Designing a minibinder for nitrogen regulatory protein P-II

The surface that this binder covers on nitrogen regulatory protein P-II is a set of strands bearing isoleucine, leucine and methionine side chains, bordered by loops. The binder is a 79-residue miniprotein.

Target sequence: MSKYDLIIVICNHGFSEEVMETAKSHGARGGTIMHGRGTAAHEVKKFFGITISPEKDIILIVVEEQYTNPIMQAINSEHGINKEPHAICLSLPVDDTIGFNFDSQE

Starting binder sequence: SMNLYILIEIDPNKKEYEEGEDGGFRLYEYDKKEELIKKVKELIEEDKDKDYKYIVYDSEKGEAKLVSTLEEVLEFLNN

This is the structural model for those sequences.
Amino acid sequence: MSKYDLIIVICNHGFSEEVMETAKSHGARGGTIMHGRGTAAHEVKKFFGITISPEKDIILIVVEEQYTNPIMQAINSEHGINKEPHAICLSLPVDDTIGFNFDSQE
Amino acid sequence: SMNLYILIEIDPNKKEYEEGEDGGFRLYEYDKKEELIKKVKELIEEDKDKDYKYIVYDSEKGEAKLVSTLEEVLEFLNN
């Protein structure tokens, strides 16, 4: 039975610090911010009929499982799909992350 | 709404970046799971000598999973 979850937040480039602050406000102790883009397969999903090149940040946050939903809900509310960061939150149990090495704090 | 499938290839040892550096991940977005399956086949073979991790997100399920093999991908996407 997992006690920790990994939260993965994908957001528009430039918003990772704002997203991290929201996460810390709801129980996260910190996380790792990575930068990236869909450079190999940029078949961008057209939501409004526009091809969008996804320049993104990914934020990796390890939390005790009781904080997972409050954090994801806060990020969706403050930074979600209808906000400038266009954040998408994913989660998975940490038991499935064997071999990851996270920097726990910035 | 629309189907979205996300594949994230992560280098877990790339923890920092400087302006102008490649990040520690590659992100692939598809609206068809078959395209994601094809790409993950390619990446697993290409990366077999590396300590990379893969995450698959299926928006119909609202779920993500860490995967290491094609069998795990197929099991996740087809259940």
């Amino acid at each position: 039975m997992s006690k920790y979850d990994l939260i993965i937040v994908i957001c528009n480039h430039g918003f990772s610090e704002e997203v991290m602050e929201t996460a810390k406000s709801h129980g996260a102790r910190g996380g790792t911010i990575m930068h990236g883009r869909g450079t190999a397969a940029h078949e961008v999903k057209k939501f409004f009929g526009i091809t969008i090149s996804p320049e993104k940040d990914i934020i990796l946050i390890v939390v005790e499982e009781q904080y997972t939903n409050p954090i994801m809900q806060a990020i969706n509310s403050e930074h979600g799909i209808n906000k400038e960061p266009h954040a998408i939150c994913l989660s998975l149990p940490v038991d499935d992350t064997i071999g990851f090495n996270f920097d726990s704090q910035e | 709404s629309m189907n979205l499938y996300i594949l994230i290839e992560i280098d877990p040892n790339k923890k920092e970046y400087e302006e102008g550096e490649d990040g520690g991940f590659r992100l692939y977005e598809y609206d068809k799971k078959e395209e994601l399956i094809k790409k993950v086949k390619e990446l697993i073979e290409e990366d077999k000598d590396k300590d990379y991790k893969y995450i698959v997100y299926d928006s119909e399920k609202g779920e993500a999973k860490l995967v290491s093999t094609l069998e795990e991908v197929l099991e996740f996407l087809n259940n």

All structures and outcomes here come from comparing computed models, with nothing measured. Substitutions are always in the binder, and each variant is judged against the parent sequence, the best design up to that point.

Problem: Would the p.Pro12Val variant be expected to outcompete the parent sequence for the target?

Solution: No, plausibly it would lose. The binder's loop residue Pro12 rests against target Phe100, whereas the valine variant has no reliable placement. Proline's rigid ring may help shape this loop.

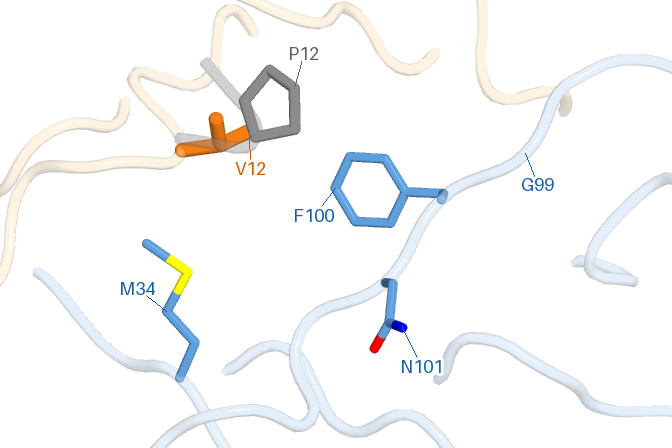
The p.Pro12Val site with target Met34, Gly99, Phe100 and Asn101; close-ups show the old side chain gray, the new one orange and target residues blue. Here and below, any dashes link polar atoms that lie close in one sampled model; the text follows the consensus of the predictions, so the two can differ.

Problem: What is the expected binding outcome of p.Lys14Leu?

Solution: Probably improved binding, and the substitution is carried forward. In the same loop, lysine only grazes target Met34. The binder shifts, and leucine lies against target Leu60, Phe100 and Phe102, with a backbone hydrogen bond to Thr32. Binder Pro12 also gains a backbone bond to target Asn101. This greasy patch likely suits leucine better than a charged side chain.

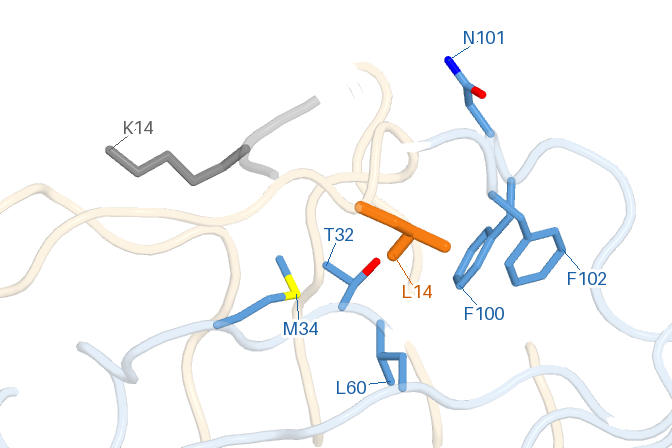
The p.Lys14Leu site with target Thr32, Leu60, Phe100 and Phe102, the old binder laid onto the new pose.

Problem: Is the p.Leu66Phe variant predicted to bind more tightly than the parent sequence?

Solution: No, predicted binding is weaker. Leu66, on the binder's fourth strand, contacts target Asp96, Thr97 and Phe100. With phenylalanine the complex becomes uncertain, perhaps because a broad, rigid ring fits poorly beside that loop.

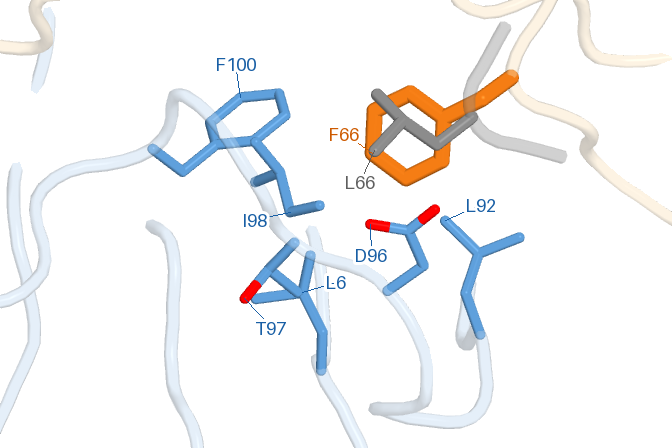
The p.Leu66Phe site with target Asp96, Thr97, Ile98 and Phe100.

Problem: Does p.Tyr52Asn make the modelled binder stickier?

Solution: No, it is predicted to be far less sticky. The binder's loop residue Tyr52 has no consistent target contact, yet the asparagine variant cannot be placed with confidence. The contacts do not explain this loss.

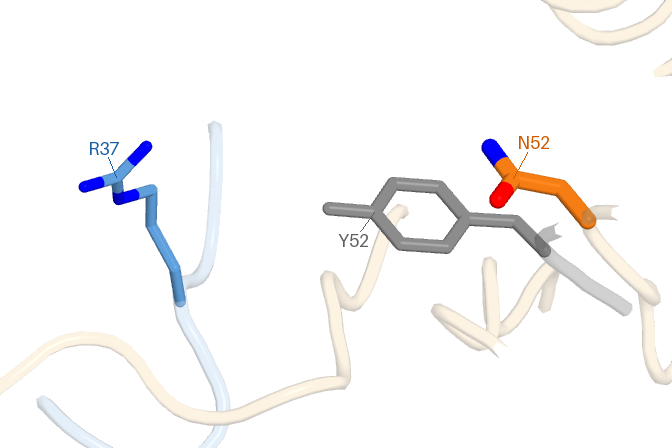
The p.Tyr52Asn site with target Arg37.

Problem: Would p.Leu14Lys/p.Gly24Pro/p.Lys38Glu be expected to outcompete the parent sequence?

Solution: No, plausibly it would lose by a wide margin, and no dependable complex emerges. In the parent sequence, Leu14 sits against target Leu60, Phe100 and Phe102. The binder's loop residue Gly24 brushes target Met34 and His35, and its helical Lys38 has no steady partner. Removing the leucine probably hurts, but the three effects cannot be separated.

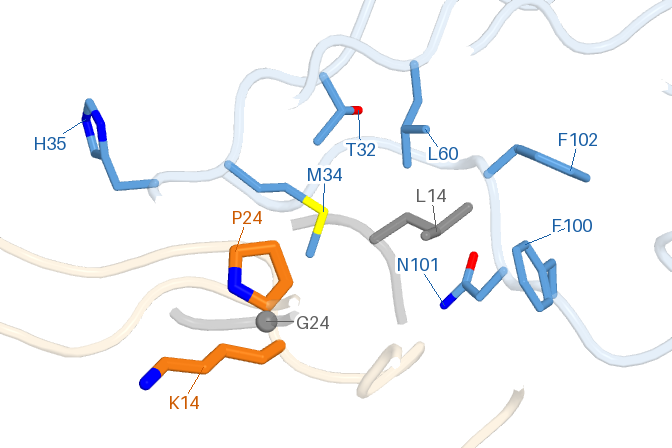
The p.Leu14Lys/p.Gly24Pro sites, laid onto the earlier pose, with target Met34, His35, Leu60 and Phe100.

Problem: What is the expected binding outcome of p.Leu27Gln?

Solution: Probably greatly diminished binding. Leu27, on the binder's second strand, leans on target Ile10 and Lys56, while the glutamine variant finds no convincing position. A polar amide is presumably a poor partner for isoleucine and the hydrocarbon stem of lysine.

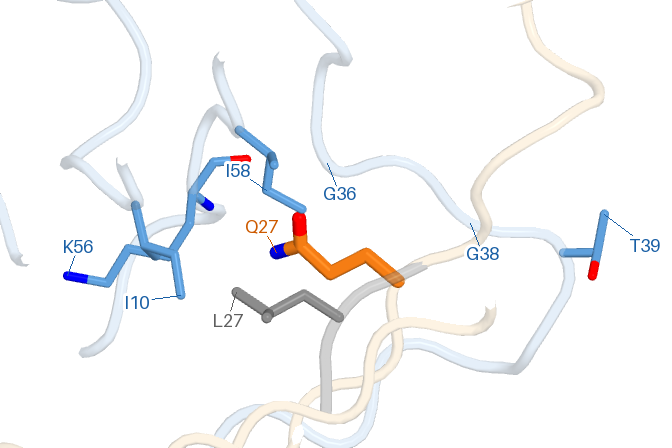
The p.Leu27Gln site with target Ile10, Lys56 and Ile58.

Problem: Is the p.Tyr28Gln variant predicted to bind more tightly?

Solution: No, predicted binding is much weaker. Tyr28, next along that binder strand, meets target His42, and glutamine leaves the arrangement unresolved. The aromatic ring may supply packing or support the strand.

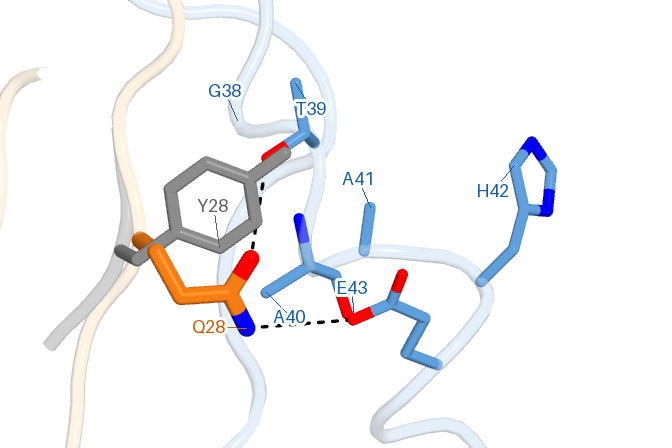
The p.Tyr28Gln site with target Ala41, His42 and Glu43.

Problem: Does p.Leu66Gln make the modelled binder stickier?

Solution: Yes, it is predicted to be stickier, and it becomes the parent sequence. Glutamine keeps leucine's contacts with target Thr97 and Phe100, trades Asp96 for Ile98, and hydrogen bonds to the Ile98 backbone. A flexible amide seems well matched to this loop's available backbone.

Elsewhere, binder Ile6 reaches target Ile88 and binder Phe25 reaches target Lys56. Binder Pro12 releases target Phe100 and Asn101, and binder Leu14 releases target Phe102.

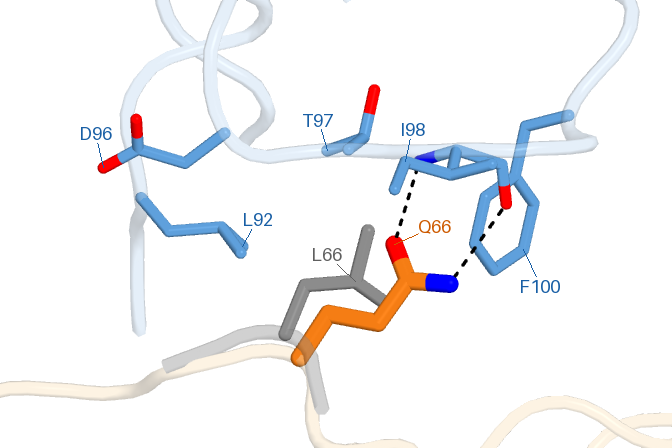
The p.Leu66Gln site with target Asp96, Thr97, Ile98 and Phe100.

Problem: Would p.Glu16Asp be expected to outcompete the parent sequence?

Solution: Plausibly not; they look evenly matched, so the parent sequence stays. Neither acid engages the target steadily from this loop position. The binder shifts, its Tyr28 meeting target Ala40 and its Ile6 leaving target Ile88.

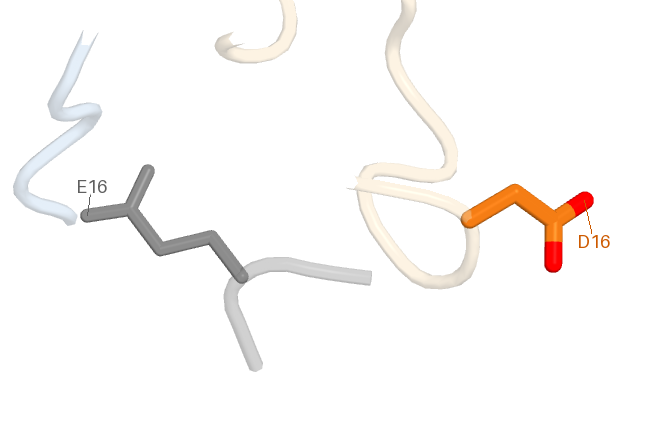
The p.Glu16Asp site, the old binder laid onto the new pose, with no target residue near enough to draw.

Problem: What is the expected binding outcome of p.Asp22Pro?

Solution: Probably unchanged binding, and proline is not kept. The binder's loop residue Asp22 only skims target Gly36 and Arg37, and proline makes no lasting contact, so there seems little to lose in this parent sequence.

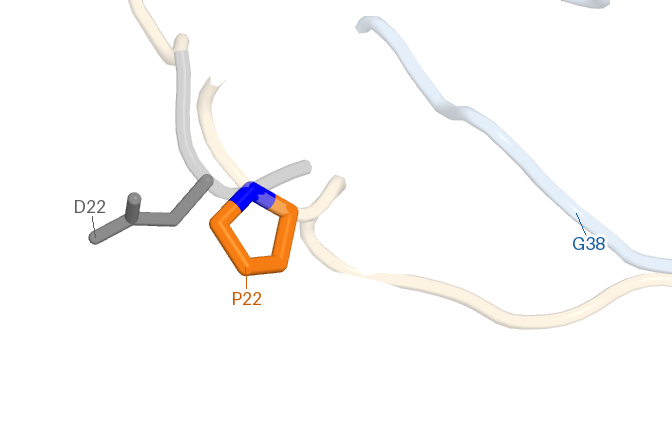
The p.Asp22Pro site with target Gly38.

Problem: Is the p.Phe25Leu variant predicted to bind more tightly?

Solution: No, predicted binding is far weaker. From the binder's second strand, Phe25 nestles among target Met34, His35, Gly36, Lys56, Asp57 and Ile58. The leucine variant has no trustworthy placement, suggesting that a smaller hydrophobic group cannot stand in for the flat ring.

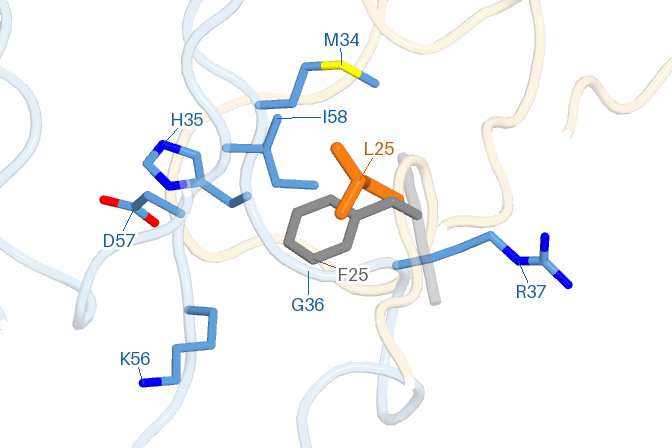
The p.Phe25Leu site, laid onto the earlier pose, with target Met34, His35, Lys56 and Ile58.

Problem: Does p.Ile6Leu make the modelled binder stickier?

Solution: No, it is predicted to be about equally sticky, so isoleucine stays. Ile6, on the binder's first strand, presses against target Ile10 and Ile88, while leucine only brushes those residues and Leu90. Binder Leu14 loses target Met34, but binder Ile8 gains target Ile10, which may compensate.

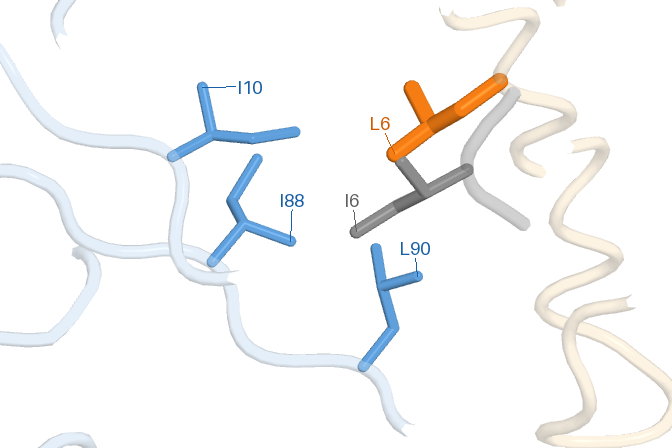
The p.Ile6Leu site with target Ile10, Ile88 and Leu90.

Problem: Would p.Glu9Asp be expected to outcompete the parent sequence?

Solution: No, plausibly it would lose heavily. Glu9, on the binder's first strand, has no stable target contact in this parent sequence, yet the shorter acid leaves the complex in doubt. Reach toward nearby target Arg37 may matter, though these contacts do not establish it.

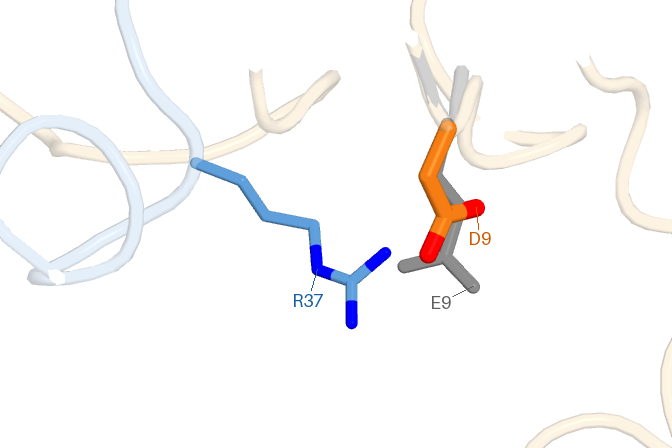
The p.Glu9Asp site, laid onto the earlier pose, with target Arg37.

Problem: What is the expected binding outcome of p.Gly24Thr/p.Tyr28Phe/p.Lys53Val?

Solution: Probably greatly improved binding, and all three substitutions are carried forward. Where glycine grazes target Met34 and His35, binder Thr24 forms a backbone hydrogen bond with that histidine. Binder Phe28 lies against target Glu43, replacing a tyrosine that by now has no steady contact. On the binder's third strand, Val53 keeps lysine's contact with target Phe100 but not Gly99.

The binder also shifts. Its Pro12, Leu14 and Tyr17 gain target Phe100, Phe102 and His35, respectively, while its Leu14, Phe25 and Ala64 lose target Met34, Lys56 and Leu90. Threonine and valine favor extended backbones, which may help, but no single substitution can be credited.

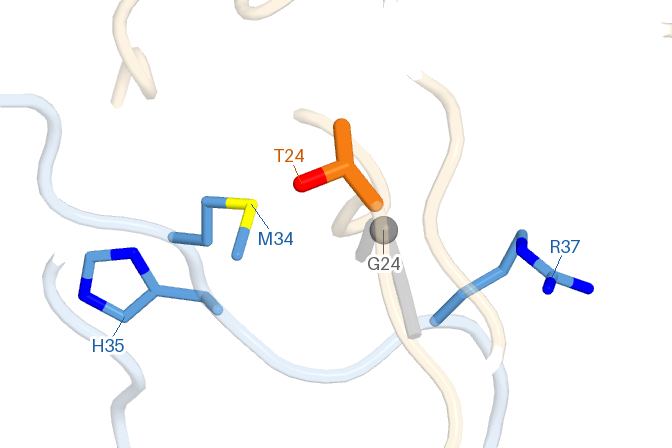
The p.Gly24Thr site with target Met34, His35 and Arg37.

Problem: Is the p.Ile10Lys variant predicted to bind more tightly?

Solution: No, predicted binding is much weaker. The binder's first-strand Ile10 touches target Met34 and Phe100, and lysine keeps only the latter. As the binder moves, its Ile8 leaves target Ile58, its Pro12 leaves target Phe100, and its Glu9 loses the salt bridge it now makes with target Arg37. A charge is probably costly in these nonpolar surroundings.

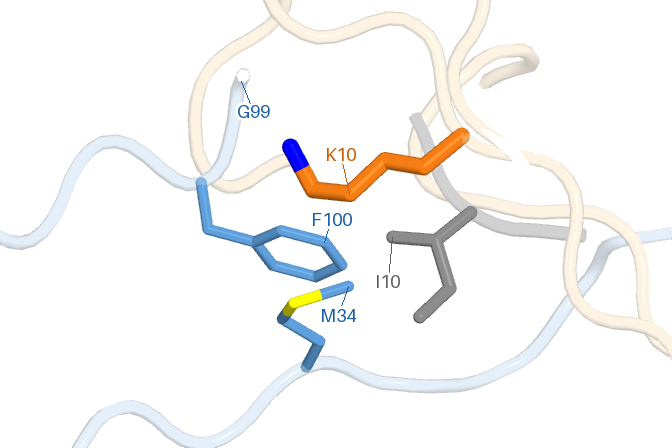
The p.Ile10Lys site with target Met34, Gly99 and Phe100.

Problem: Does p.Phe25Leu make the modelled binder stickier when made in the current parent sequence?

Solution: No, it is again predicted to be far less sticky. Binder Phe25 now contacts target Met34, His35, Gly36, Asp57 and Ile58 and pairs backbones with Arg37. Leucine again yields no credible complex, so the intervening gains apparently do not make the ring dispensable.

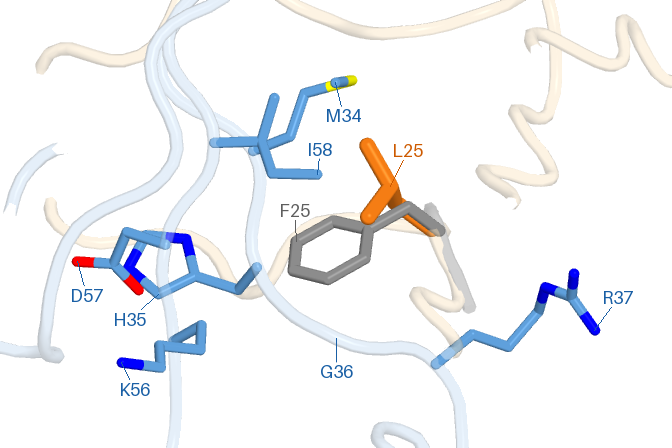
The p.Phe25Leu site, laid onto the earlier pose, with target Met34, Arg37, Asp57 and Ile58.

Problem: Would p.Phe25Pro be expected to outcompete the parent sequence?

Solution: No, plausibly it would lose badly. Proline retains target Met34, Gly36, Ile58 and the Arg37 backbone bond, but gives up His35 and Asp57. In the shifted binder, Ala64 gains target Leu90, while binder Ile8, Glu9 and Leu14 lose target Ile58, Arg37 and Leu60, respectively. Proline likely fills too little of the aromatic ring's space.

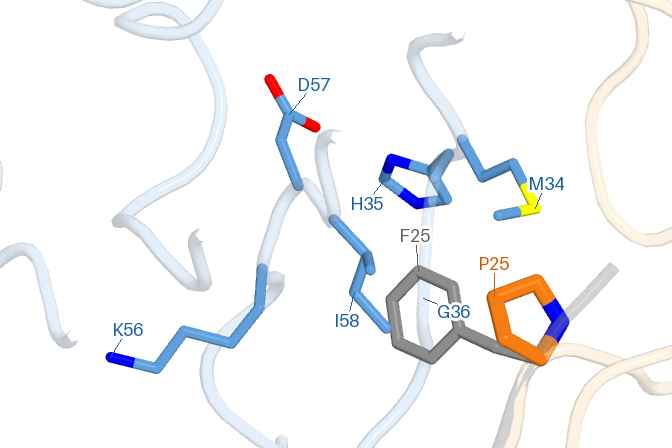
The p.Phe25Pro site with target Met34, His35, Gly36, Asp57 and Ile58.

Problem: What is the expected binding outcome of p.Ile6Trp?

Solution: Probably sharply diminished binding. Tryptophan, like isoleucine, contacts target Ile10 and Ile88, but its bulk may disturb the wider fit. Although binder Ala64 gains target Leu90, binder Pro12 leaves target Phe100, and binder Asp22 and Gly23 lose hydrogen bonds to the target backbone at Gly38 and Gly36. Binder Asp31 also approaches the like-charged target Glu43.

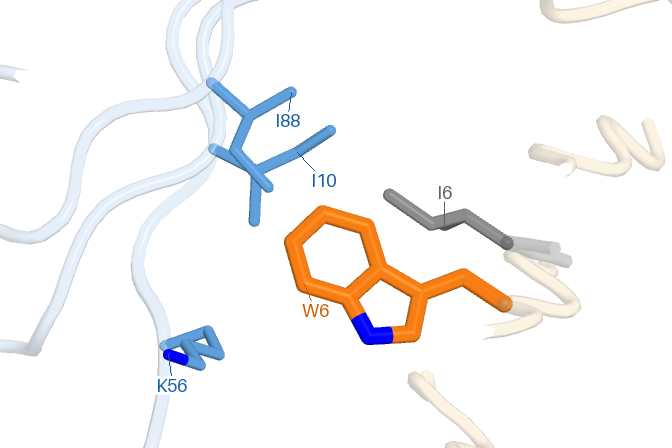
The p.Ile6Trp site with target Ile10, Lys56 and Ile88.

Problem: Is the p.Ala64Ser variant predicted to bind more tightly?

Solution: No, predicted binding is far weaker. At this fourth-strand position, both residues only skim target Leu90, Ser91 and Leu92, so local contacts do not explain the drop. Farther away, binder Glu9 and Asp22 disengage from target Arg37, and the aspartate loses its hydrogen bond to target Gly38.

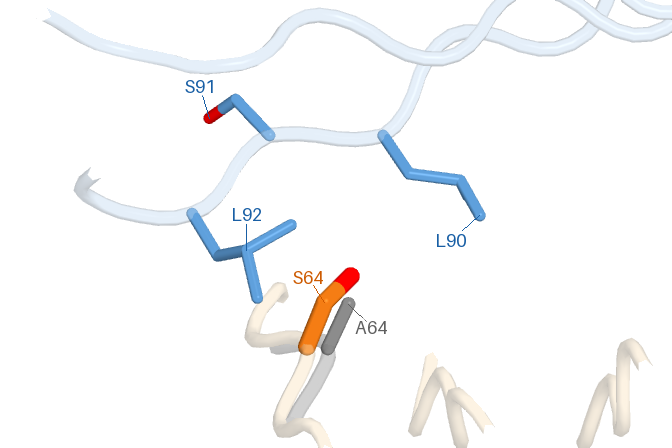
The p.Ala64Ser site with target Leu90, Ser91 and Leu92.

The best design overall carries p.Lys14Leu/p.Gly24Thr/p.Tyr28Phe/p.Lys53Val/p.Leu66Gln. Its interface is confidently modelled, and it is predicted to bind far better than the starting binder.

Final binder sequence: SMNLYILIEIDPNLKEYEEGEDGTFRLFEYDKKEELIKKVKELIEEDKDKDYVYIVYDSEKGEAKQVSTLEEVLEFLNN

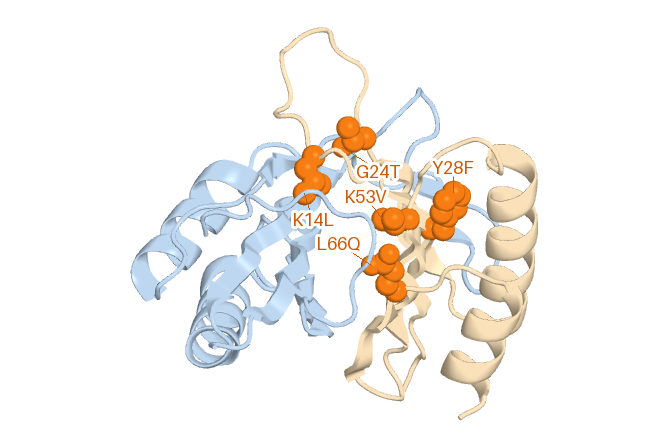
The final complex, with the target pale blue, the binder pale orange and side chains that differ from the start as orange spheres.

The predictions favor a binder that covers the target's nonpolar face with well-fitted hydrophobic side chains. These are phenylalanine at binder position 25 against target Met34 and Ile58, leucine at 14 and isoleucine at 10 around target Phe100, and leucine at 27 with isoleucine or leucine at 6 near target Ile10.

Along the edges, they favor hydrogen bonds to the target backbone, from binder Gln66 and from the backbone of binder residues 23 to 25, 27 and 29. In the final model, binder Glu9, Glu29, Glu35 and Lys39 add salt bridges to target Arg37, Lys46, Lys45 and Glu43, respectively. Binder Thr24, Phe28 and Val53 are favored as a set.

In the binder, the predictions argue against lysine at 10 or 14, glutamine at 27 or 28, a smaller residue at 25, and large rings at 6 or 66. They also favor keeping its Pro12, along with Glu9, Tyr52 and Ala64, where substitutions are costly even when direct contact is slight or absent.